Shaping a minibinder against an archaeal PadR domain

A tyrosine on a target helix sits in the middle of this site, with a second tyrosine, a valine and an isoleucine along the same face and a rim of mostly basic side chains beside them. The target is a PadR N-terminal domain-containing transcription regulator from Archaea, and the binder is a helical miniprotein of 70 residues. Every structure and every conclusion about binding here comes from computational prediction, not measurement.

Target sequence: MAYERLVEKITRENLWLYVMRLLMDRPMYAYEIRERISEEFGFEPATITVYVVLYAMEREGLLSSFKEESAGKKVARRYYRPTEKGIETFRRGVDLLKETARRLSPPG

Starting binder: SKMKKAIKKLIKAIKKLAKKNPKAIEKVYELAEKLADIIKNGDEEDQLRALEFILDFVEDEIDEIEEEQN

Co-folded model of the target and the binder:
């Protein structure tokens, strides 16, 4: 239905926005990002989708990554962080959403 | 070569994951297919990076399983 299609378009199909918003607070690894999207934004992306989106975002230069050891862990995890380009692209995306909502709003 | 080294590391990690959760192997295959679609005309660097992401997923799966067991 039209509304549900809109929800999918602005959440799961544009997951990069939510990933970027979270990473602007601090670096996170993939499983942490998925958990925080569920907690903060109320939808549950598939784990595989998060990895695919992270790959695409890094390839586009929106993110960079580094390995960091967690205390008590045998295996370091890959943490992601925004690039300058990523932050600018995110702001343009949010501005587009704000302007779109403004232009669609009825008077008053 | 870098490609052979990356593949060897991934195979080793996949074997470990398979012992702990054989069903997760289908997710590894799915991730590989989706990344391959993204890099259809990508060079060796794109391919190496995709292998690193798949390895990251495999290692993260193992770590999550071990955390739940402990």

That central tyrosine is the target's Y55. The binder's second helix lies along target I48, Y51, V52 and Y55, and its third runs from target Y55 and R59 toward Y31 and the basic K67, K73, R77 and R78. Each round makes swaps in the template, the best design so far, and is judged against it. Swaps always refer to binder residues.

Round 1 tries K34R+E64R, and predicted binding is essentially unchanged. In the second helix, lysine 34 lies against target I48 and V52; arginine keeps V52 and trades I48 for a hydrogen bond to target T49. In the third helix, arginine 64 still rests on target Y31 but loses the glutamate's salt bridge to R77, and the binder's D60 lets go of R77 too. The template stays.

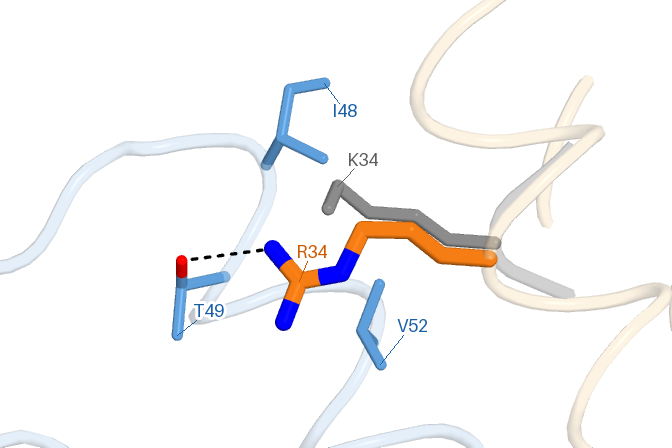
K34R beside target I48, T49 and V52, with the old side chain gray, the new one orange and target residues blue. Throughout, dashed lines are the polar contacts of just the one model drawn; only those that persist from model to model count as bonds in the text.

Round 2, L31S+K34R, is predicted to impair binding severely. The binder's L31 normally covers target I48 and Y51, but this variant cannot be placed reliably on the target, so there are no new contacts to read. Since K34R was tolerated in round 1, the likelier cause is a small, polar serine leaving that hydrophobic patch uncovered.

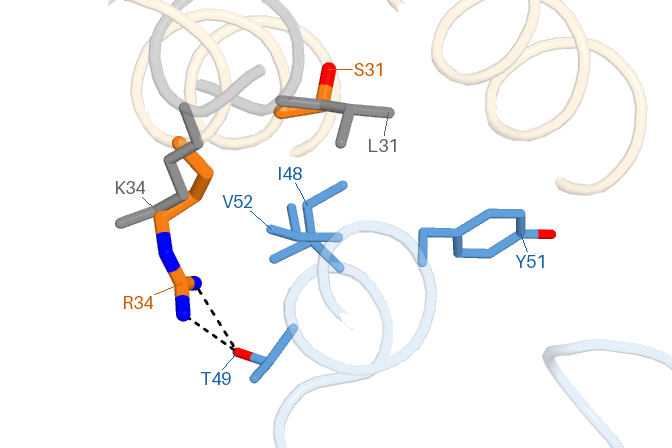
L31S and K34R with target I48, T49, Y51 and V52.

With D46H+F57M, round 3 is expected to give a much weaker binder. Both positions are in the third helix. Aspartate 46 makes a salt bridge with target R59 and a backbone hydrogen bond with Y55, whereas histidine merely leans on R59. Methionine 57 reaches target I48 and Y51 as phenylalanine does, though without a flat ring. Second-helix contacts with target V52, Y55 and R59 also fall away. The lost charge pair is a plausible cause, but either swap could contribute.

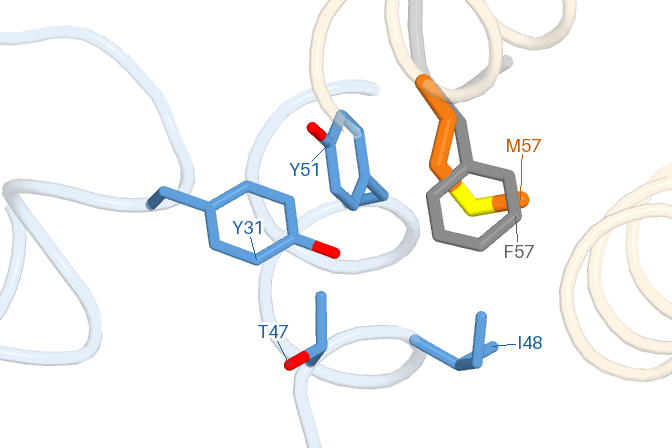
F57M among target Y31, T47, I48 and Y51.

Round 4 brings Q47I+D63V, which is predicted to improve binding. Position 47, in the third helix, has no lasting contact with the target as either residue. Farther along, aspartate 63 forms a salt bridge with target R77; valine gives that up, stays against R77 and adds target V75. A nonpolar side chain may suit this spot, or isoleucine may help the binder's own fold, and the pair cannot tell us which. Both swaps enter the template.

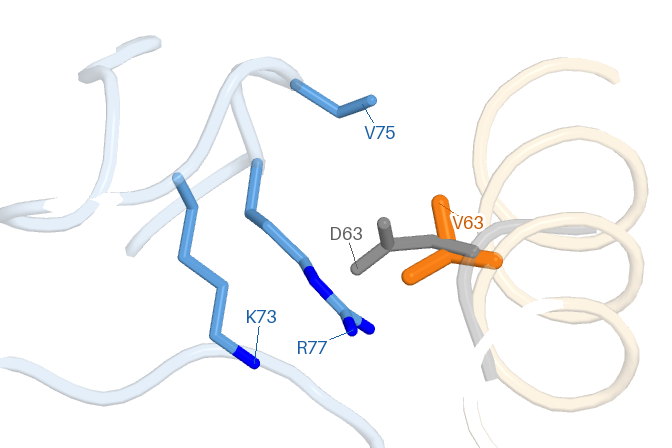
D63V near target K73, V75 and R77.

In round 5, I38L+F53T scores above that template in the prediction. Leucine 38, in the second helix, keeps isoleucine's contact with target Y55 and its backbone hydrogen bond to R59. The visible change is in the third helix, where phenylalanine 53 spreads over target L54, Y55, E58 and Y80, while threonine sits against Y51 and Y55. The binder's F57 also gains target T47. Perhaps the smaller side chain lets the helix settle against the tyrosines, though neither swap is tested alone. Both are carried forward.

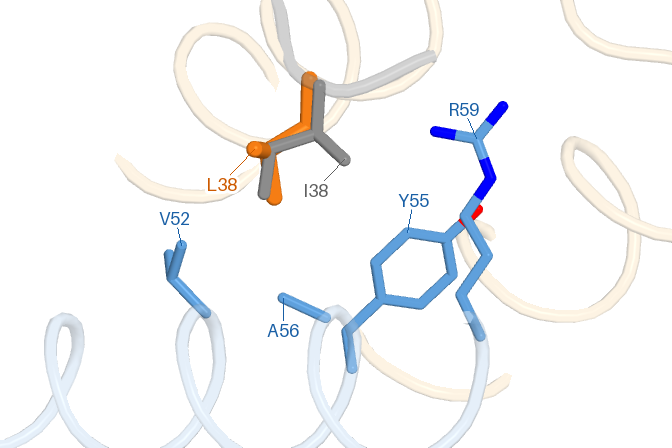
I38L with target V52, Y55, A56 and R59.

Round 6 combines K34R+V63A and makes no real difference to predicted affinity. Arginine 34 again exchanges target I48 for a hydrogen bond to T49. Alanine 63 keeps target V75 but no longer reaches R77, which suggests that valine's full bulk is dispensable. Neither swap is kept.

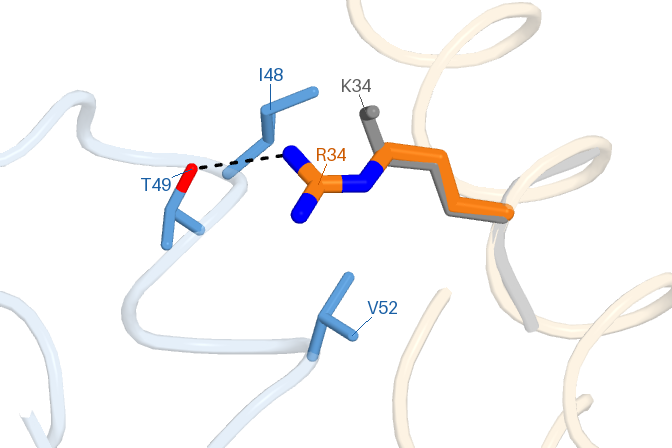
K34R next to target I48, T49 and V52.

R49Q+D60N, in round 7, is expected to reduce affinity. Each swap neutralizes a charge in the third helix. Arginine 49 lies on target Y55 and pairs with E58; glutamine keeps both neighbours and removes the like charge near target R78, but the salt bridge becomes a hydrogen bond. Aspartate 60 touches target Y31, hydrogen-bonds to Y51 and pairs with R77, while asparagine retains only a hydrogen bond to R77. The binder's E61 also loses target Y31. Weakening this polar network probably explains the drop, with each swap's share unknown.

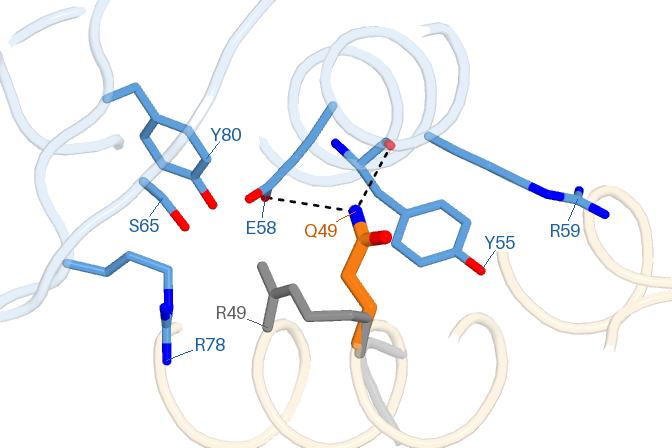
R49Q among target Y55, E58, R59, S65, R78 and Y80.

Round 8, E61S+V63A, scores level with the template. Serine 61 preserves the glutamate's hydrogen bond to target Y31, so that bond apparently needs no charge. Alanine 63 this time only grazes target R77.

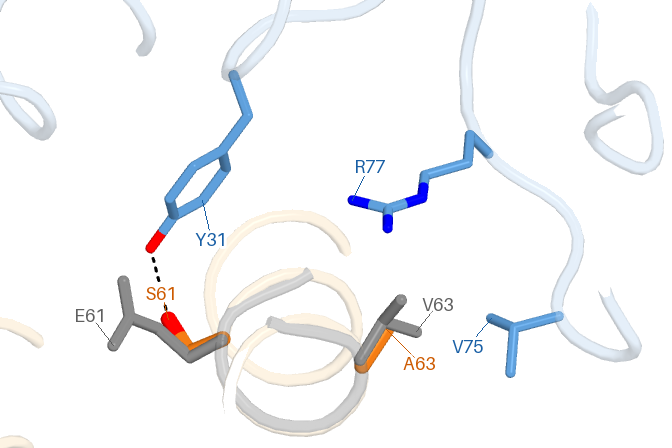
E61S and V63A with target Y31, V75 and R77.

For K2A+V63A in round 9, predicted binding again holds steady. Position 2 is in the first helix and has no regular target contact before or after, and alanine 63 keeps only target V75. Alanine's repeated tolerance hints that any benefit from D63V came more from removing aspartate than from valine's particular shape.

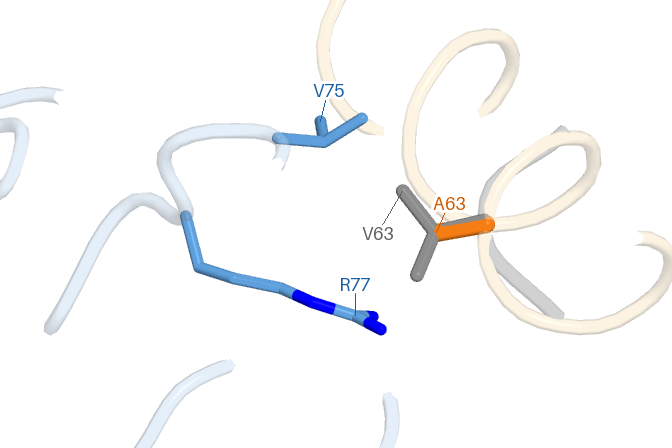
V63A beside target V75 and R77.

Round 10 introduces L38E+E59Q, with no appreciable effect on predicted binding. Glutamate 38 keeps leucine's contact with target Y55 and adds V52, presumably through its methylene groups. The hydrogen bond to target R59 survives, as befits a backbone bond. In the third helix, glutamine 59 loses the salt bridge to target K67 and only brushes it, at no evident net cost.

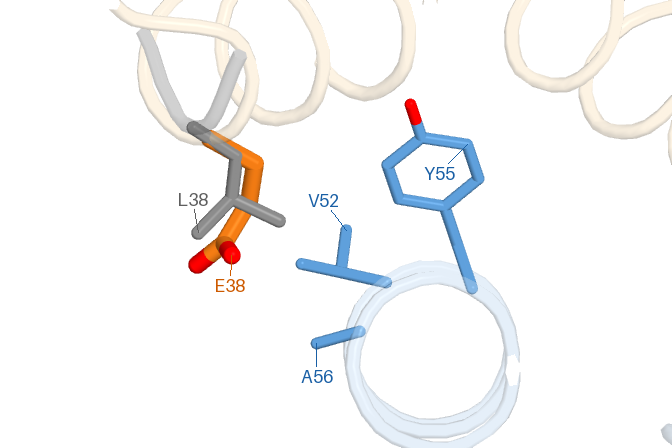
L38E with target V52, Y55 and A56.

Round 11's E61R+E64Q is expected to bind about as well as the template. Arginine 61 gives up the hydrogen bond to target Y31, and glutamine 64 stays on that ring without pairing with R77. These polar contacts late in the third helix therefore look optional.

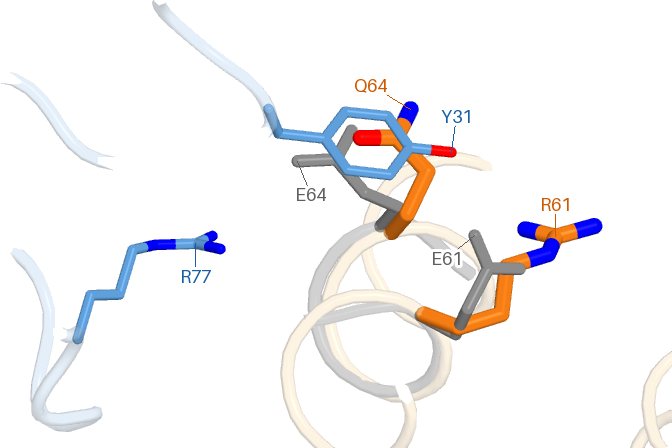
E61R and E64Q near target Y31 and R77.

In round 12, E64L+N70Q leaves predicted affinity where it was. Leucine 64 rests on target Y31 without the salt bridge to R77, just as arginine and glutamine did. Position 70, the binder's tail, makes no persistent contact either way.

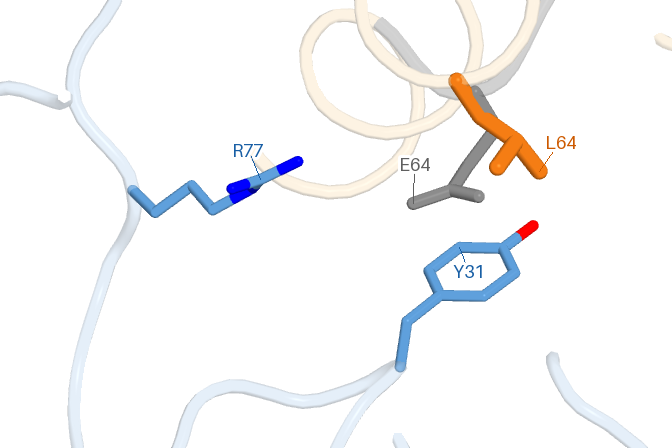
E64L beside target Y31 and R77.

Round 13 tests L31F+F57W, which is predicted to weaken binding. Phenylalanine 31 keeps leucine's target I48 and Y51 and adds V52, while tryptophan 57 keeps I48 and Y51 but loses T47. Elsewhere, the binder's E30, I39 and E67 lose target I48, R59 and R77, respectively. Two larger rings on one patch may crowd each other and shift the helices, although one alone could be responsible. The template is retained.

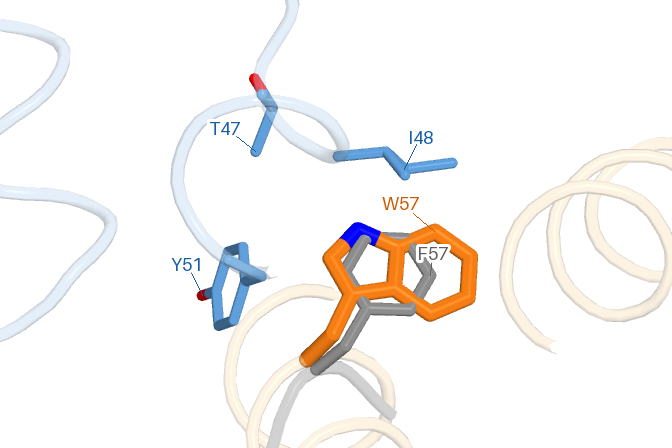
F57W with target T47, I48 and Y51.

R49K+F57V, round 14, is expected to be a weaker binder than the template. Lysine 49 preserves arginine's contact with target Y55 and its salt bridge to E58. Valine 57 reaches only target Y51, where phenylalanine spans T47, I48 and Y51, so the contacts point toward lost hydrophobic cover.

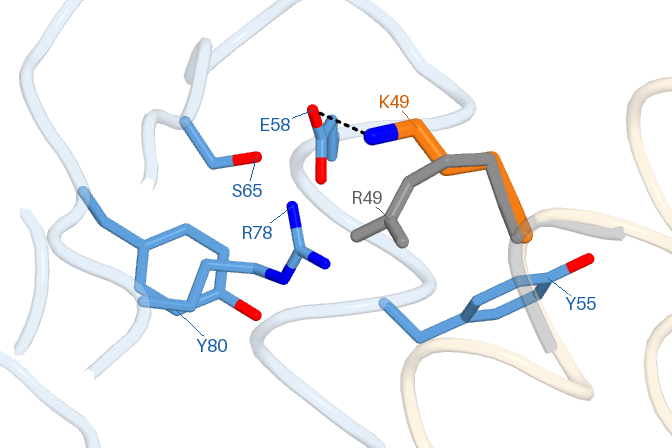
R49K among target Y55, E58, S65, R78 and Y80.

Round 15 pairs K34A+R49K, and predicted binding scarcely moves. Alanine 34 leaves target I48 and hardly reaches V52, so the lysine's contacts there seem minor. Lysine 49 again holds target Y55 and E58. Its tolerance here strengthens the inference that F57V caused the previous round's decline.

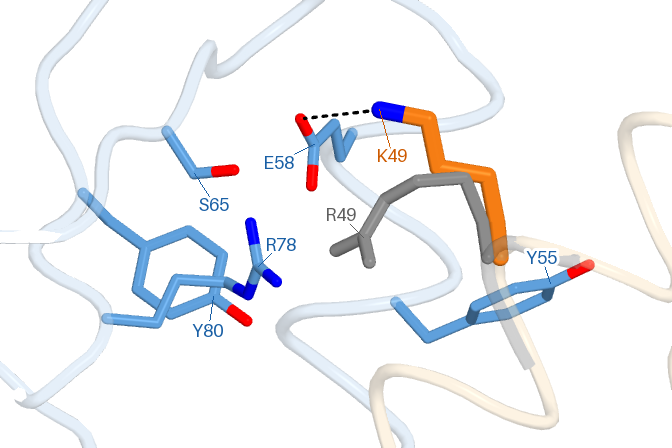
R49K with target Y55, E58, S65, R78 and Y80.

In round 16, L31Q+E61R scores far below the template in the prediction. Glutamine 31 keeps target I48 but loses Y51, and arginine 61 again drops the hydrogen bond to target Y31. The binder's I39, T53 and E67 lose target R59, Y55 and R77, respectively. E61R was tolerated in round 11, so, as with serine, a polar residue at 31 is the probable cause.

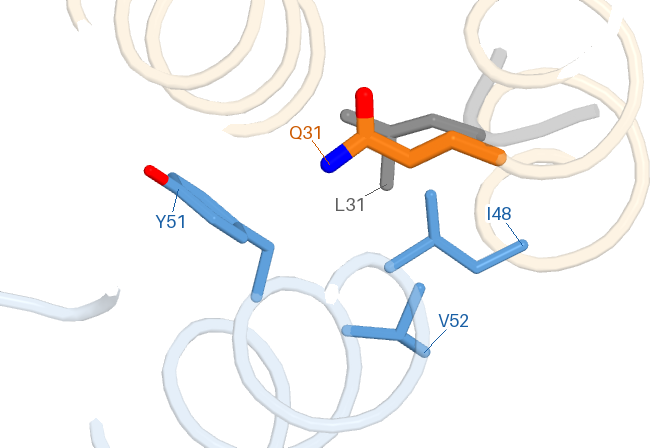
L31Q against target I48, Y51 and V52.

Round 17, E30D+I39V, is predicted to be neutral for binding. Both swaps shorten second-helix side chains. Aspartate 30 still touches target I48, while valine 39 makes only glancing contact with target Y55 and R59, both of which isoleucine reaches. These positions seem to have some slack.

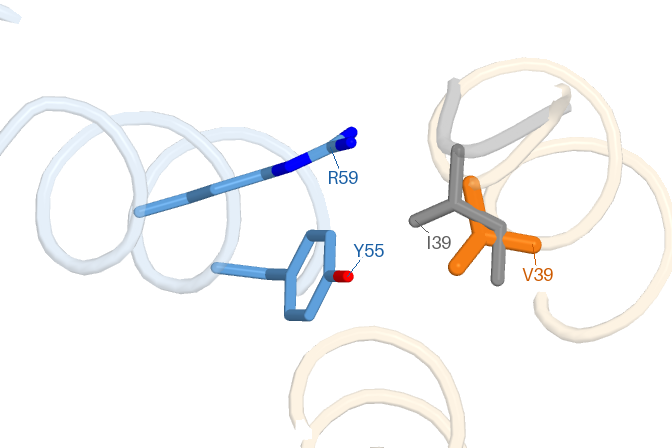
I39V near target Y55 and R59.

With E30F+E59K in round 18, expected affinity stays about the same. Phenylalanine 30 meets target I48 as glutamate does. Lysine 59 replaces a salt bridge with a like charge near target K67, and the binder's D56 loses its own pairing with K67. Either that lysine matters little or the swaps offset each other.

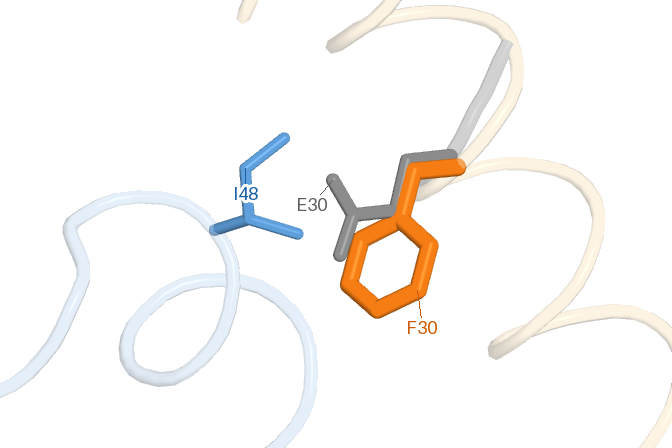
E30F beside target I48.

The best design overall is the template from round 5, carrying I38L+Q47I+F53T+D63V. It is expected to be a much stronger binder than the start, and its interface is predicted with confidence.

Final binder: SKMKKAIKKLIKAIKKLAKKNPKAIEKVYELAEKLADLIKNGDEEDILRALETILDFVEDEIVEIEEEQN

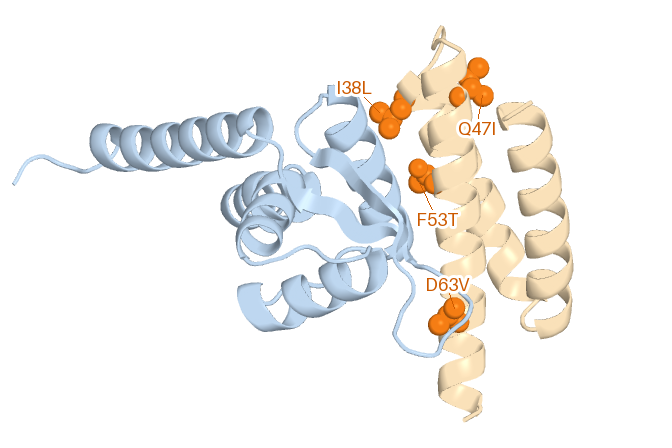
The whole final complex, with the target pale blue, the binder pale orange and the side chains that differ from the start as orange spheres.

The predictions favor a binder that covers target I48 and Y51 with well-fitted hydrophobic side chains, leucine at 31 and phenylalanine at 57. Polar residues at 31 are the clearest thing to avoid, and every pair that altered 57, whether to something smaller, larger or more flexible, fared worse. Around target Y55, the favored design uses the binder's L35, L38, I39 and A50, with a compact threonine at 53. It also has isoleucine at 47 and a small nonpolar residue at 63 facing target V75, though these gains come only from paired swaps.

Among the charges, the predictions favor keeping aspartate 46 against target R59, arginine or lysine at 49 against target E58, and aspartate 60 between target Y51 and R77, again on evidence from pairs. Binder positions 30, 34, 59, 61 and 64 accept quite different side chains with little predicted effect, so an extra contact there is no reason to disturb the hydrophobic centre.